# Side-chain changes in a minibinder against a fission yeast EH domain

The EH domain of UBA domain-containing protein 8 from Schizosaccharomyces pombe poses a problem of mixed chemistry. Its largely helical site sets aromatic and aliphatic side chains among charged groups, so a binder must cover nonpolar surface while accommodating polar neighbors.

Target sequence: DRSNFYQLFSKIDNENKGYIVGGEAVPFFMASHLDSEELARIWDTVDTQDRGYIDKDEFAVAMEIIKLRLSGKSLASILAYDDNPTEPTMQQNLVSDDT

Starting minibinder, 94 residues: SKKKELESLEKSFEFIEKMQELFKGKSPEEMLEIAKEIAKKYGFDAEKVEKEQVELLKPFKWFGKGPLSEEEKKRNYYLALSPVIANIVFQKLQ

Modelled complex:
């Protein structure tokens, strides 16, 4: 799925700058319907130098975190184990939530 | 459910990509004007929707803040409001 996010990043970054600003990324984040304070925390996680913009790798990580959230994992759980980006499989029990 | 949320996400991406094509080559001010016109066309109160989206964007540190030039701050502000269009159009097409 990294390849899909890299392709999406390339469409957003249509001027081929190598980065996208928060205003360009956030519409895709907010499409998840996750709480905006949570999305802001995800942004802060990937924008480690607090620049207000992110590259394709940082974007892909943010999108992977969002997908894990939508699958039922808590943000705290995801961020606690997000030190190994080369293998996305996690050794955690998923929490099911019927709504 | 989780499956319904993932399907909704993929459909929203299609709308956002289309909206970004519409914004290609536009100034930040033109983007917001276009977004408001589209919201009005779909029956929304564009001024109210803009205010609501500003509140949703406030948790982001870069929103309206930081060492960016005034022009970059304006561009970032207007680009961030594009979720107004994507969310509204997506809801109308569901």
């Amino acid at each position: 799925d990294r390849s899909n996010f890299y392709q999406l990043f390339s469409k957003i970054d249509n001027e081929n700058k190598g980065y996208i600003v928060g205003g360009e990324a956030v519409p895709f984040f907010m499409a998840s319907h996750l709480d905006s304070e949570e999305l802001a925390r995800i942004w802060d996680t990937v924008d480690t130098q607090d620049r207000g913009y992110i590259d394709k790798d940082e974007f892909a990580v943010a999108m992977e975190i969002i997908k894990l959230r939508l699958s039922g994992k808590s943000l705290a759980s995801i961020l606690a184990y997000d030190d190994n980006p080369t293998e996305p499989t996690m050794q955690q029990n998923l929490v099911s939530d019927d709504t | 459910s989780k499956k319904k949320e993932l399907e909704s996400l993929e459909k929203s991406f299609e709308f956002i990509e289309k909206m970004q094509e519409l914004f290609k080559g536009k100034s930040p001010e033109e983007m917001l004007e276009i977004a408001k016109e589209i919201a009005k066309k779909y029956g929304f109160d564009a001024e109210k929707v803009e205010k609501e989206q500003v509140e949703l964007l406030k948790p982001f540190k870069w929103f309206g803040k930081g060492p960016l030039s005034e022009e970059e701050k304006k561009r970032n502000y207007y680009l961030a409001l594009s979720p107004v269009i994507a969310n509204i159009v997506f809801q109308k097409l569901q």

All structures and binding outcomes here are computed, and none is measured. Each candidate is compared with the template, the best design up to that point.

## S12F and P83D

With S12F and P83D installed, the design is predicted to be an inferior binder. In helix 1, Ser12 only grazes target Ala31, whereas Phe12 lies against Pro27, Phe28 and Ala31. In helix 4, Asp83 keeps proline's contact with target Pro27, possibly at the cost of burying a charge. The binder shifts, and its Leu9 leaves target Ala31 and Ser32. Neither change is kept.

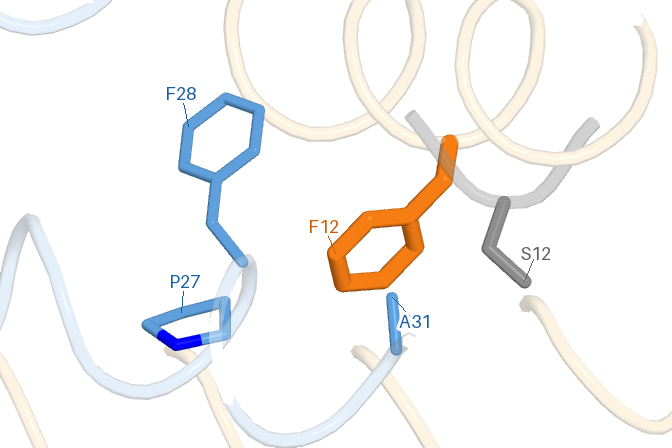
S12F beside target Pro27, Phe28 and Ala31, with the old side chain gray, the new one orange and target residues blue. In every panel, a dashed line is a polar contact in that particular model; some don't hold up in repeat predictions, and the text doesn't count them.

## S12I and K61T

The S12I/K61T candidate's modelled grip is looser than the template's. Ile12 reaches target Phe28, and loop residue 61 trades packing against target Asp44 for a hydrogen bond to it. The binder again moves, and its Leu9 loses the same partners, suggesting that bulk at position 12 displaces helix 1. The template stands.

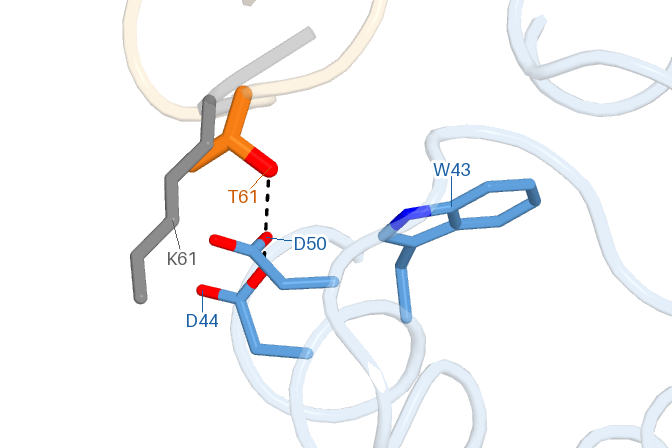
K61T with target Trp43, Asp44 and Asp50.

## E5L and I16Y

The binder bearing E5L and I16Y is expected to engage the target about as tightly as the template does. Position 5 remains peripheral, near target Leu70. Tyr16 retains isoleucine's contact with target Pro27 but exchanges Phe28 for Glu24 as the binder repositions. Gains and losses may cancel, and the changes are set aside.

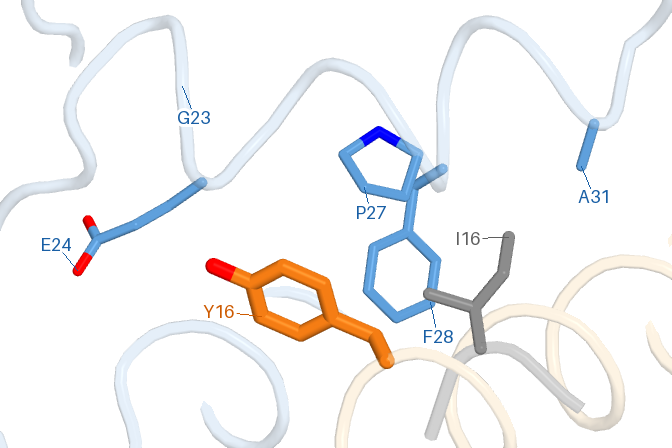
I16Y with target Glu24, Pro27 and Phe28.

## K2L and P59N

With K2L and P59N, the prediction is a far inferior binder. Leu2 adds target Leu70 to lysine's contact with Ser71. Loop residue 59 stays against target Glu37 and gains a hydrogen bond to Ser36. However, binder Leu56 loses both target Met30 and its backbone hydrogen bond to Ser36, perhaps because proline helps hold this region in shape. The pair is dropped.

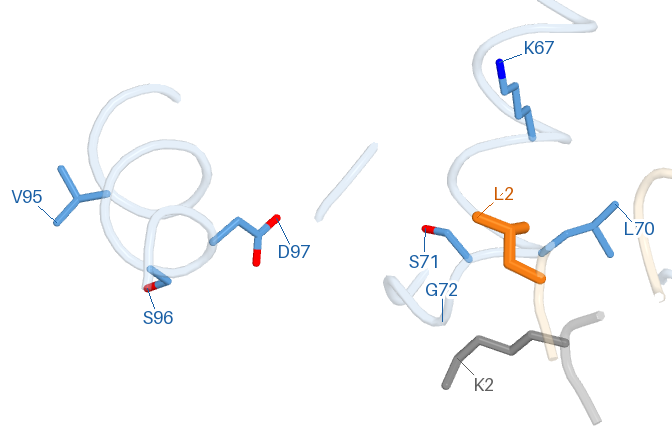
K2L with target Lys67, Leu70 and Ser71.

## I16G and R75Y

The I16G/R75Y candidate's computed grip is probably looser. Gly16 gives up isoleucine's packing against target Pro27 and Phe28, and the binder shifts. Position 75 in helix 4, previously without a stable partner, only skims target Val21 and Glu24 as tyrosine, which seems little compensation. The template is unchanged.

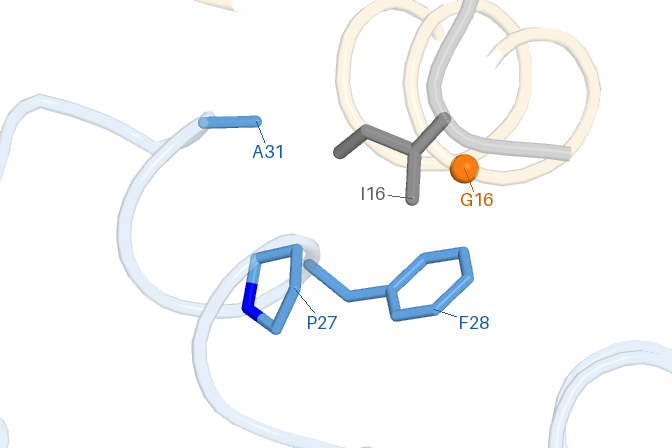
I16G with target Pro27, Phe28 and Ala31.

## E17Y and N76Y

The binder bearing E17Y and N76Y is predicted to engage far less tightly. In the template, Glu17 of helix 1 touches target Leu8 and Phe28 and forms a salt bridge with Lys11. Asn76 of helix 4 meets target Val21 and hydrogen-bonds to the Gly23 backbone. The candidate cannot be placed reliably on the target, so its contacts offer no explanation. Neither tyrosine is retained.

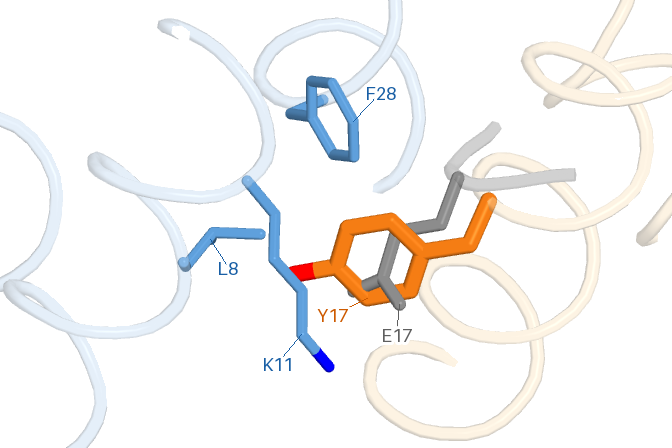
E17Y with target Leu8, Lys11 and Phe28.

## L56K and N76M

With L56K and N76M installed, an inferior binder is expected. Lys56 in helix 3 preserves the backbone hydrogen bond to target Ser36 but loses Met30. Met76 gives up target Val21 and cannot reproduce asparagine's hydrogen bond to Gly23, a plausible source of the decline. The starting design remains the template.

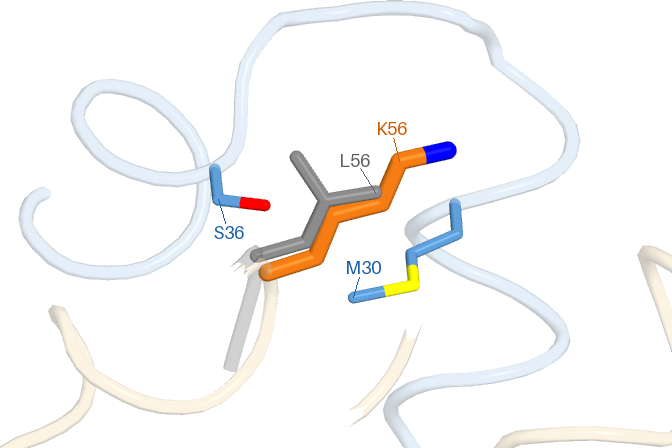
L56K with target Met30 and Ser36.

## L56K and W62A

The L56K/W62A candidate's predicted grip is far tighter. Here Lys56 keeps leucine's contacts with target Met30 and Ser36. In the loop, Trp62 spans target Gly22, Gly23, Val26, Trp43 and Gly52, while Ala62 touches only Trp43. Elsewhere, binder Phe60 gains target Met30, and binder Gln20 and Lys24 hydrogen-bond to the target's Glu24 backbone and Asn14, respectively.

Removing the bulky indole may let the binder seat better. The preceding candidate also carries L56K, which points toward W62A as the cause, although neither is tested alone. This candidate becomes the template.

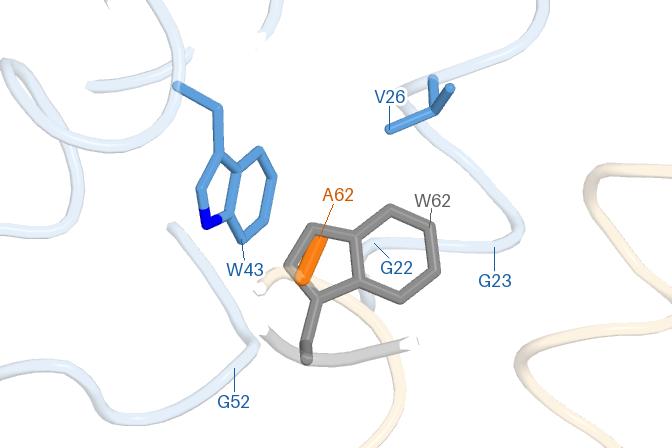
W62A with target Gly22, Gly23, Val26, Trp43 and Gly52.

## P83V and N87L

The binder bearing P83V and N87L engages slightly more tightly in the prediction. Val83 maintains the contact with target Pro27, and Leu87 rests on target Ala31, which asparagine scarcely reaches. Added nonpolar contact and the removal of a proline from helix 4 could each contribute. Both changes enter the template.

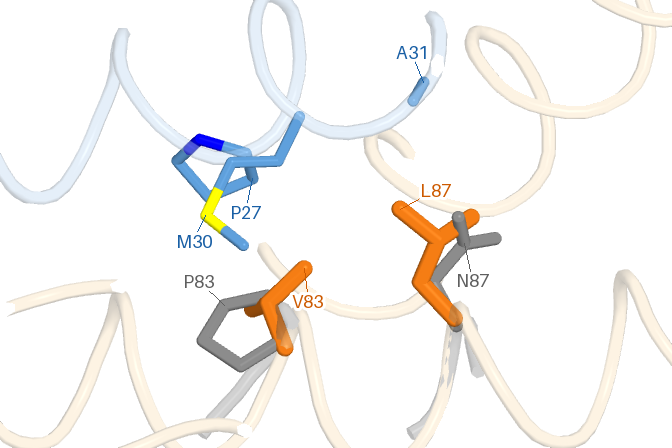
N87L and P83V with target Pro27, Met30 and Ala31.

## Q20N and G66R

With Q20N and G66R, the design is computed to be a roughly equivalent binder. The shorter Asn20 loses the hydrogen bond to target Glu24, and loop residue 66 loses its backbone hydrogen bond with target Arg51. New hydrogen bonds, from binder Lys2 to target Ser71 and binder Lys61 to target Trp43, may compensate. The changes are not adopted.

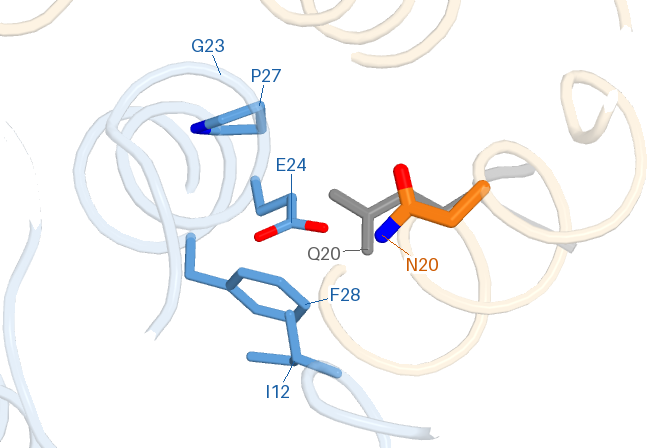
Q20N with target Glu24, Pro27 and Phe28.

## I16Y and K61R

The I16Y/K61R candidate's modelled grip is far looser. Tyr16 adds target Ile12 and Glu24 to isoleucine's partners, but binder Phe13 loses target Ala31 and Met63. Residue 61 switches its salt bridge from target Asp44 to Asp50. Because I16Y is tolerated alongside E5L, the penalty may reflect Arg61 or a poorer fit of tyrosine in this template. Both are discarded.

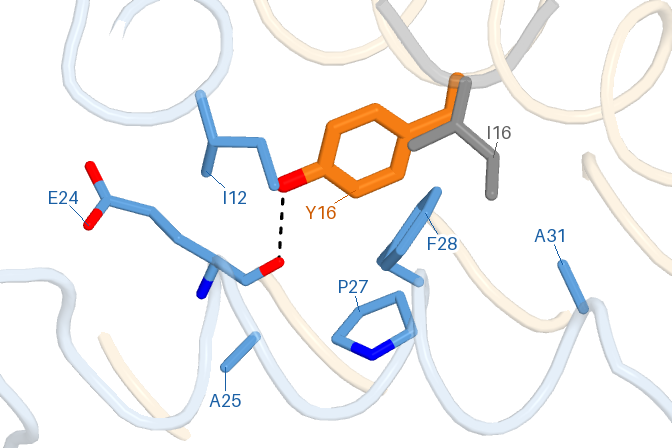
I16Y with target Ile12, Glu24, Pro27 and Phe28.

## F63L and V83I

The binder bearing F63L and V83I is expected to engage about as tightly as the template. Loop residue Phe63 covers target Gly22, Gly23 and Val26, whereas Leu63 reaches only Gly22. Ile83, like valine, sits against target Pro27. Both positions seem to allow some nonpolar variation, and the template stays.

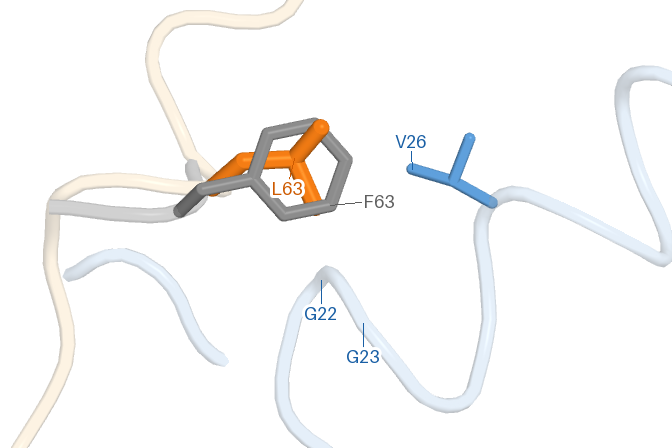
F63L with target Gly22, Gly23 and Val26.

## K2L and E17L

With K2L and E17L installed, a slightly superior binder is predicted. Leu2 again adds target Leu70. Glu17 in this template touches target Leu8 and Phe28, while Leu17 meets Lys11, Ile12 and Phe28, whose hydrocarbon portions plausibly suit leucine. The result also suggests that P59N accounts for the earlier K2L/P59N penalty. Both leucines are carried forward.

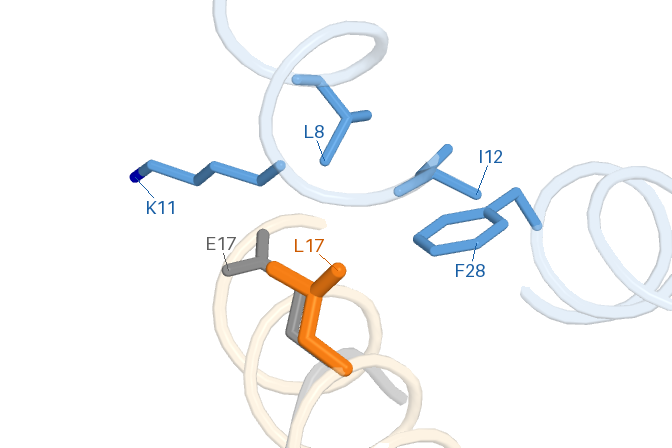
E17L with target Leu8, Lys11, Ile12 and Phe28.

## Q20L and N76W

The Q20L/N76W candidate's computed grip is essentially no tighter or looser. Leu20 exchanges the hydrogen bond to target Glu24 for packing against Phe28. Trp76 stays on target Val21 but lacks the hydrogen bond to Gly23. Nonpolar contact may offset the lost bonds, and neither change is kept.

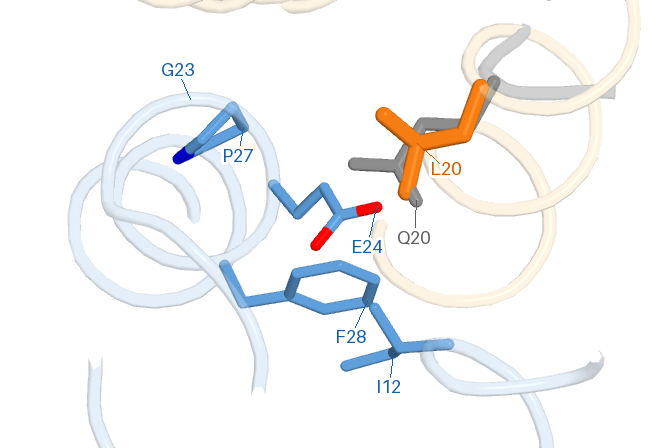
Q20L with target Glu24, Pro27 and Phe28.

## K2L, E17L, L56K, W62A, P83V and N87L combined

The best design of the series carries these changes. It is predicted to bind far better than the start, through a confidently modelled interface.

Final sequence: SLKKELESLEKSFEFILKMQELFKGKSPEEMLEIAKEIAKKYGFDAEKVEKEQVEKLKPFKAFGKGPLSEEEKKRNYYLALSVVIALIVFQKLQ

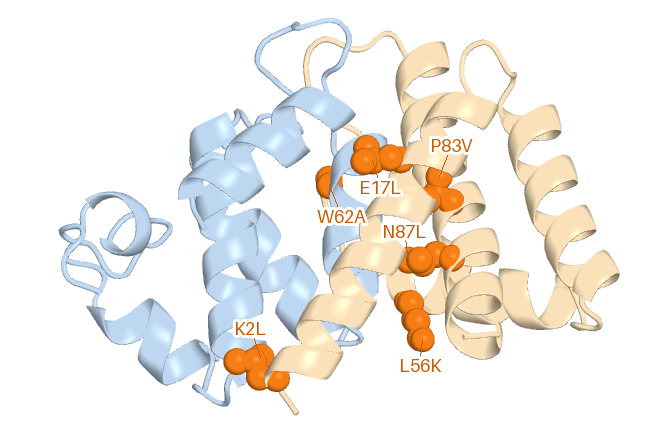
The final complex, with the target pale blue, the binder pale orange and side chains that differ from the start as orange spheres.

The predictions favor a nonpolar face on helix 1, with Phe13, Ile16 and Leu17 around target Phe28 and Leu2 near Leu70. In helix 4, they favor aliphatic residues at 83, 84 and 87 over target Pro27, Met30 and Ala31. In the loop, the preferred arrangement sets Phe60 against the target's hydrophobic patch around Val26 and Trp43, with a small residue at 62. Hydrogen bonds from binder Gln20, Asn76 and the backbone of residue 56 supplement this packing, although those at 20 and 76 appear replaceable.

Because changes come in pairs, individual liabilities remain inferences. The predictions disfavor candidates with bulk at binder position 12, aspartate at 83, asparagine in place of Pro59, threonine or arginine in place of Lys61, methionine at 76, tyrosines at both 17 and 76, and probably glycine at 16.